# A minibinder against the acetylase RimI

The surface that the binder covers combines a helical stretch, rich in tyrosines and small side chains, with a neighboring turn between strands whose backbone is open to hydrogen bonding. It belongs to ribosomal protein S18 acetylase RimI from Anaerotignum.

Target sequence: MGKTEMMSKEMRQAVLEDVPTILALLQKRIDWMDEKGLYQWNKTAYLTVYPAEYFAERIGENSVFLAMDGDKAIGVIALFDVDPRWDNDKDAYYVHHLATDPAYPGLGREILTFAETYARNAGKEVLRLDSQKVNDDLSRYYEALGYPAVGECIDGAYVGIKREKPLNG

Starting minibinder, 64 residues: MTEEEAREFIAFLLRKFRERGITPHPSNMSVEAIMELYASGGGGWLTREEFEEIYRQFQEERAQ

All structures here are computed, and every gain or loss in binding is a prediction that no experiment has checked.

In the starting design, the binder's first helix sets L14 against target T48 and V49, while a loop including binder positions 23 to 30 reaches both parts of the site. Each trial alters the baseline, meaning the best design so far. Substitutions are always in the binder, and target residues are labeled as such.

## The scaffold and the edges of the site

Trial 1 substitutes I to L at position 54, in helix 3, and the design ranks better. Neither isomer keeps a steady contact with the target, so the contacts do not explain the gain; leucine's greater preference for helices may contribute. L54 enters the baseline.

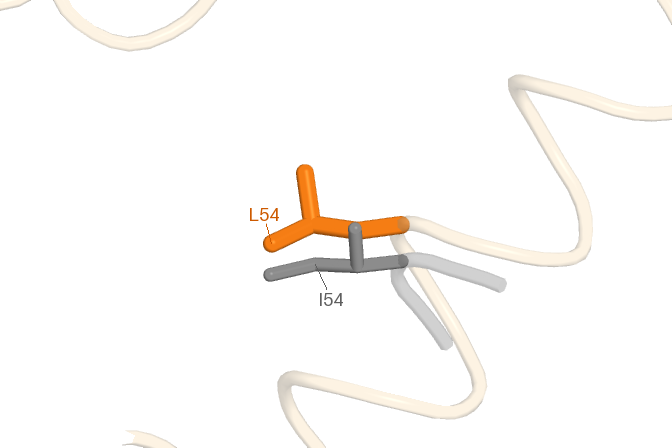
I to L at position 54, with the old side chain gray and the new one orange; target residues, blue in close-ups, are too distant to appear here. The close-ups each come from a single predicted structure, whose polar contacts are dashed; some don't hold up in repeat predictions, and the text doesn't count them.

Trial 2 combines N to F at position 28, A to D at position 33 and W to F at position 45. Predicted binding is far weaker. In the baseline, loop residue N28 hydrogen-bonds to the backbone of target D155 and A157, W45 in another loop rests on target G156, and A33 in helix 2 grazes target A157. The variant cannot be placed reliably. Phenylalanine cannot make the amide's hydrogen bonds, a plausible cause, but the three effects are not separated.

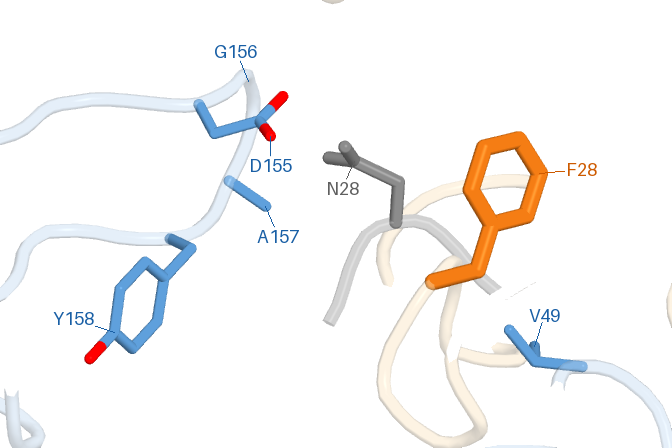
N to F at position 28, overlaid on the baseline pose, with target V49 and D155 through Y158.

Trial 3, A to L at position 11 in helix 1, is predicted to be harmless, ranking about the same. Alanine has no steady target contact and leucine only brushes target T48, while binder N28 loses its packing against target G156. The substitution is not kept.

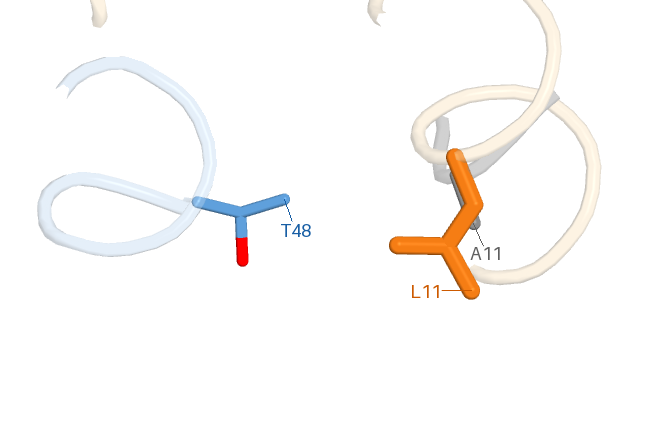
A to L at position 11, beside target T48.

## The first helix, the central loop and their neighbors

Trial 4 makes L to D at position 14, which is computed to be strongly unfavorable. The leucine lies against target T48 and V49, whereas the aspartate variant has no dependable bound arrangement. A short, charged side chain probably pays to shed its water on this largely nonpolar patch and gains little in return.

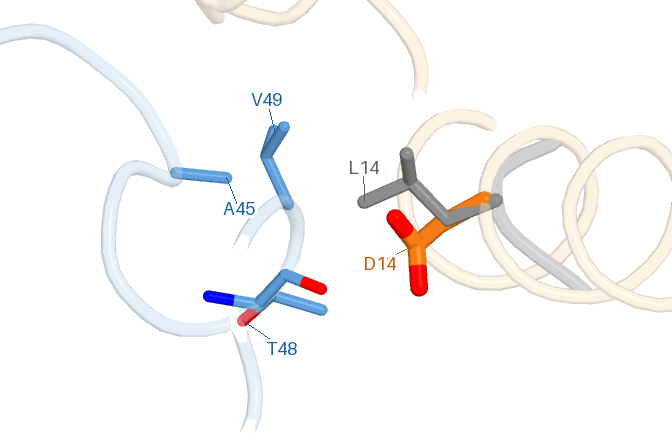
L to D at position 14, overlaid on the baseline pose, with target A45, T48 and V49.

With H to F at position 25, trial 5 ranks far worse. This loop histidine sits against target R85, D155 and Y158, and with phenylalanine the binder's placement becomes uncertain. An aromatic ring alone appears insufficient; the smaller, polar imidazole may better suit these charged neighbors.

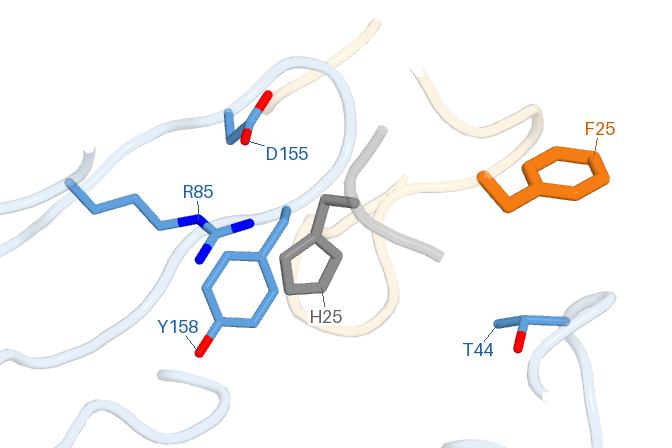
H to F at position 25, overlaid on the baseline pose, with target T44, R85, D155 and Y158.

Trial 6 substitutes A to W at position 33, and predicted binding is weaker. Tryptophan packs against target A157, which alanine only skims, and binder S27 gains contact with the same residue. These added contacts do not explain the loss, but they show that more contact need not improve a design.

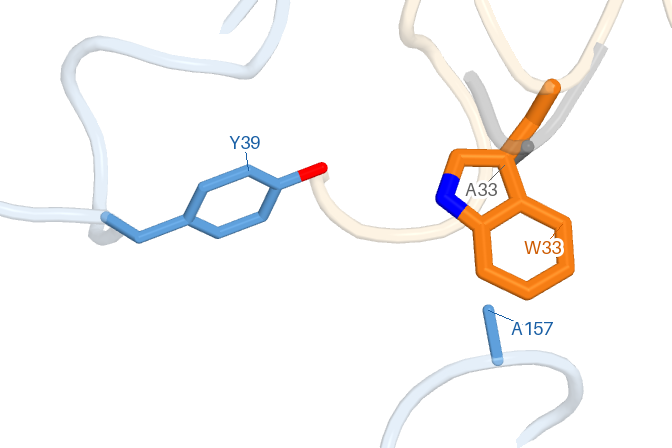
A to W at position 33, with target Y39 and A157.

Trial 7 joins I to Y at position 10, R to L at position 18 and P to L at position 26, a set predicted to be very harmful. In the baseline's helix 1, I10 lightly touches target A45. R18, which forms a salt bridge with target E57 in the starting model, here hydrogen-bonds to the backbone of target T48. In the loop, P26 nestles among target T44, Y46, V49 and Y50. The variant yields no trustworthy complex, and no single substitution can be blamed.

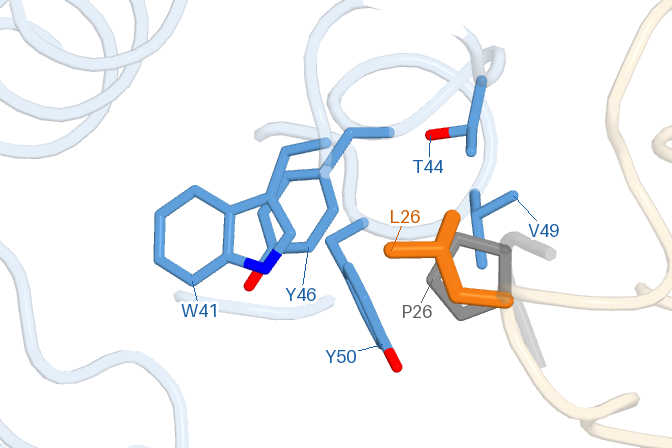
P to L at position 26, overlaid on the baseline pose, with target W41, T44, Y46, V49 and Y50.

In trial 8, M to H at position 29 ranks far worse. The loop methionine leans on target V49 and shares a backbone hydrogen bond with target A45; the histidine variant cannot be positioned with confidence. Histidine offers the same backbone groups, so the likely problem is a rigid, polar ring replacing a flexible, nonpolar chain.

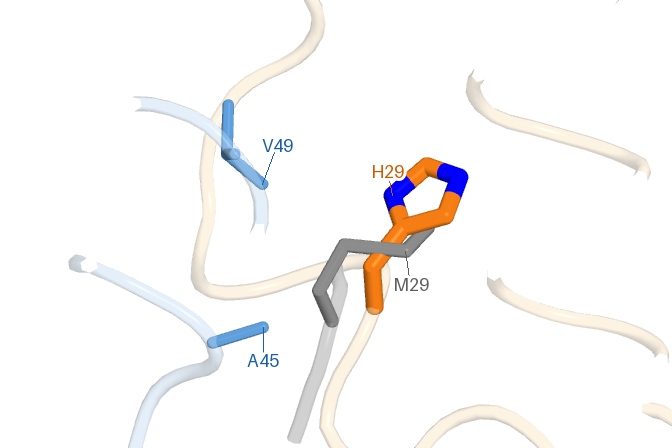
M to H at position 29, with target A45 and V49.

Trial 9, H to S at position 25, is computed to be unfavorable. Where histidine packs against target R85, D155 and Y158, serine just reaches target V49, D155 and Y158. Binder P26 gains a backbone hydrogen bond to target A45, and binder S27 meets target A157, but binder L14, R18 and P26 lose contacts with target V49, T48 and T44, respectively. Together with trial 5, this suggests that position 25 needs both bulk and polarity.

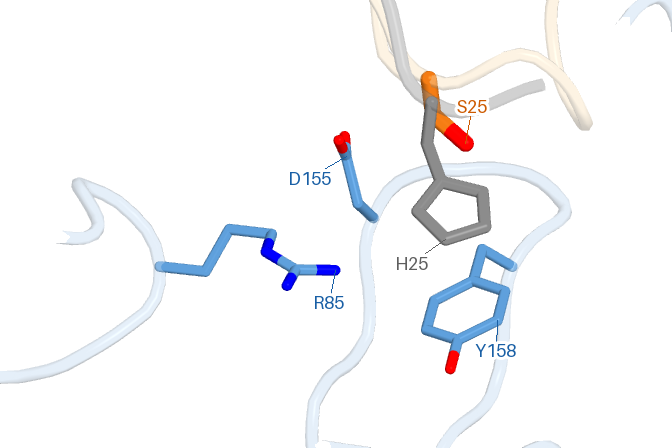
H to S at position 25, with target R85, D155 and Y158.

Predicted binding is weaker in trial 10, after P to S at position 24. Proline grazes target V49 and Y50, and serine only the former. The backbone hydrogen bond to target A45 passes from binder M29 to P26, whose packing shifts from target T44 to A45. Binder S27 gains target A157, and binder R18 loses its bond to target T48. Since P24 touches so little, its value may lie in restraining the loop.

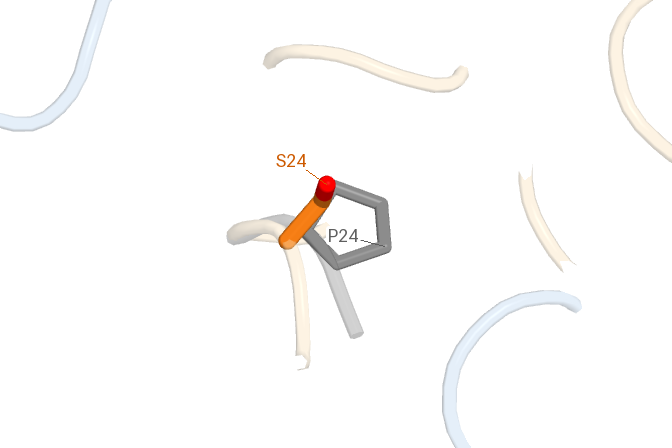
P to S at position 24, with no target residue near enough to draw.

Trial 11 combines L to T at position 14, R to S at position 18 and P to W at position 26, and it ranks far worse. No reliable complex emerges. The shorter side chains may loosen helix 1 from target T48 and V49, and tryptophan may overfill the proline's niche by target Y46 and Y50, but these causes cannot be told apart. The baseline still differs from the start only by L54.

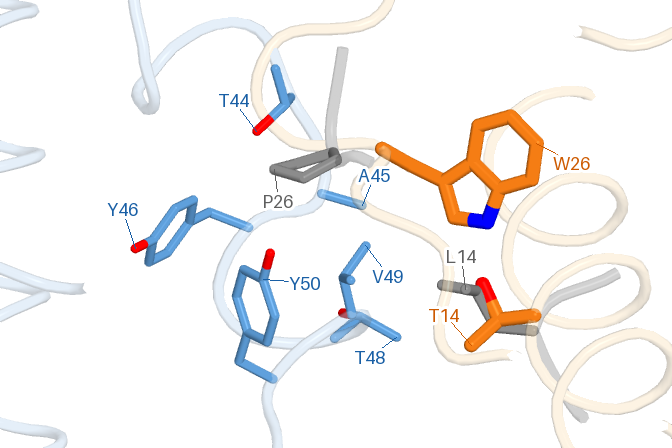
P to W at position 26 and L to T at position 14, overlaid on the baseline pose, with target T44 through Y46 and T48 through Y50.

## The flanking loop positions

Trial 12 combines A to L at position 11, S to T at position 30 and G to R at position 41, and it ranks better. Positions 11 and 41 have no steady target contact before or after, and T30 rests on target T44 as serine does. Binder P26 now packs against target A45 and takes over the backbone hydrogen bond from M29. Binder S27 gains target A157, while binder R18 releases target T48.

Similar shifts accompany the loss in trial 10, so they do not by themselves explain this gain. L11 alone is neutral in trial 3, and neither threonine's extra methyl group nor the arginine is tested separately. All three substitutions enter the baseline.

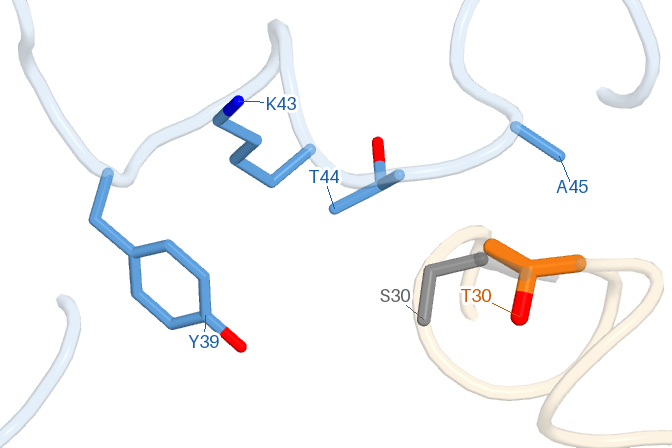
S to T at position 30, with target Y39, K43, T44 and A45.

Trial 13, G to S at position 44, is predicted to be helpful. Glycine has no steady target contact, while serine lightly touches target G156. So small a contact may matter less than reduced loop flexibility, which could steady the adjacent binder W45. S44 is carried forward.

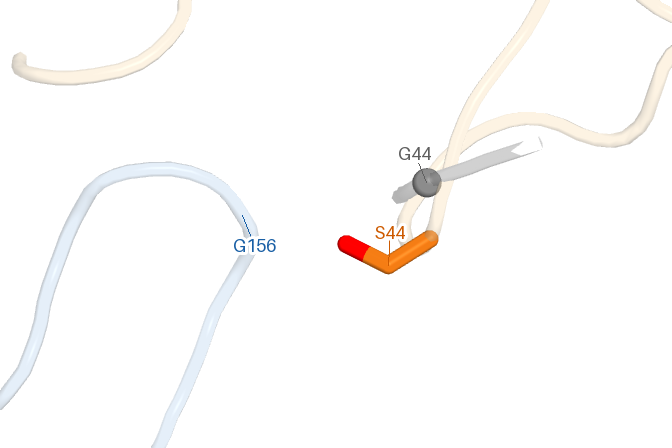
G to S at position 44, beside target G156.

## The target's turn and tyrosine-lined niche

Trial 14 makes L to I at position 14, N to Y at position 28 and W to D at position 45. The combination is computed to be strongly unfavorable. I14 preserves the packing against target T48 and V49. N28's hydrogen bonds to the target D155 side chain and the D155 and A157 backbone disappear; Y28 instead lies against target D155 and G156 and bonds to the latter's backbone. D45 scarcely reaches target G156, which tryptophan covers.

Binder H25 also loses target R85, and binder S27 trades its packing against target A157 and Y158 for a bond to the target D155 backbone. A disturbed fit along the turn is a reasonable explanation, though no substitution is isolated.

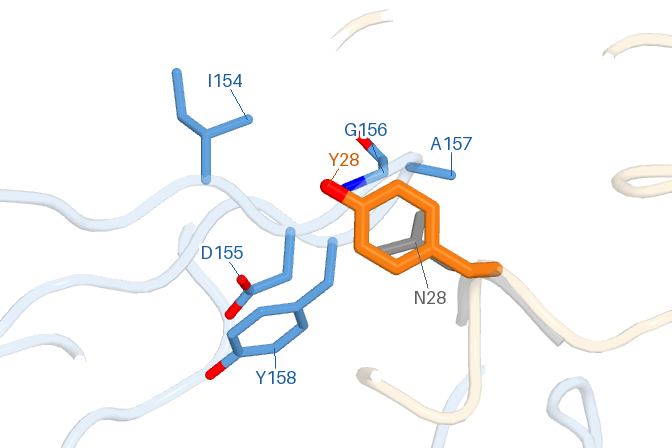
N to Y at position 28, with target I154 through Y158.

Trial 15 makes P to L at position 26 alone, and predicted binding is far weaker. Leucine still meets target Y46, V49 and Y50 and adds target T44, while binder N28 gains packing against target G156. However, both the packing and the backbone hydrogen bond with target A45 are lost. Nonpolar bulk apparently cannot replace the compact ring that constrains proline's backbone.

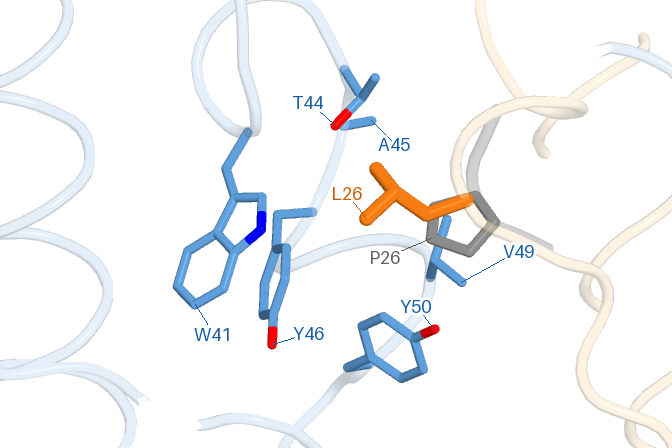
P to L at position 26, with target W41, T44, A45, Y46, V49 and Y50.

Trial 16, P to N at position 26, is predicted to be very harmful. Proline's fit against target A45, Y46, V49 and Y50 gives way to an uncertain placement of the binder. Asparagine is near proline in size but is polar and more flexible, which supports the inference that this site favors proline's shape and rigidity. The baseline remains that of trial 13.

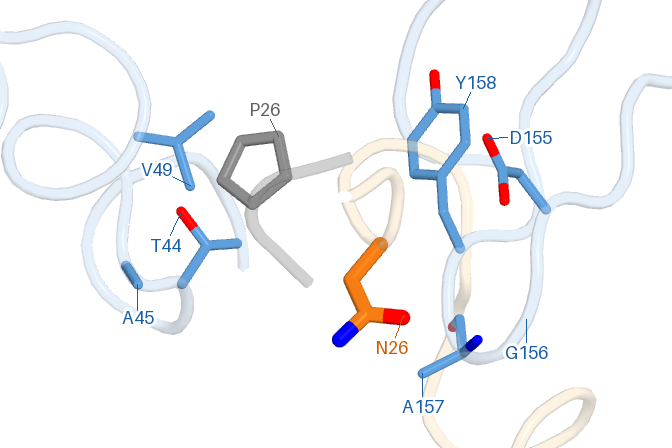
P to N at position 26, overlaid on the baseline pose, with target T44, A45, V49 and D155 through Y158.

## The interface as a whole

The best design comes from trial 13. It carries L11, T30, R41, S44 and L54, ranks far better than the start, and has a confidently predicted interface.

Final sequence: MTEEEAREFILFLLRKFRERGITPHPSNMTVEAIMELYASRGGSWLTREEFEELYRQFQEERAQ

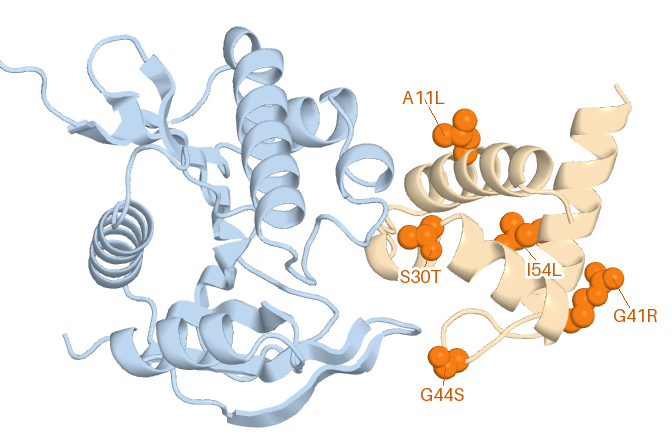
The final complex, with the target pale blue, the binder pale orange and the side chains that differ from the start as orange spheres.

The predictions favor a binder that keeps the core of its central loop. That means a rigid proline at position 24, histidine at 25 against target R85 and Y158, proline at 26 among target A45, Y46, V49 and Y50, and nonpolar methionine at 29 against target V49. Helix 1 should offer a nonpolar side chain such as L14 to target T48 and V49. At the target's turn, the favored design uses the small hydrogen-bonding amide of N28 and the broad ring of W45, although both are tested only in combinations.

The predictions disfavor a negative charge at position 14, phenylalanine or serine at 25, histidine at 29, tryptophan at 33, and every tested replacement of the two prolines. The predicted gains come from the scaffold and the rim of the interface, with the central side chains left in place.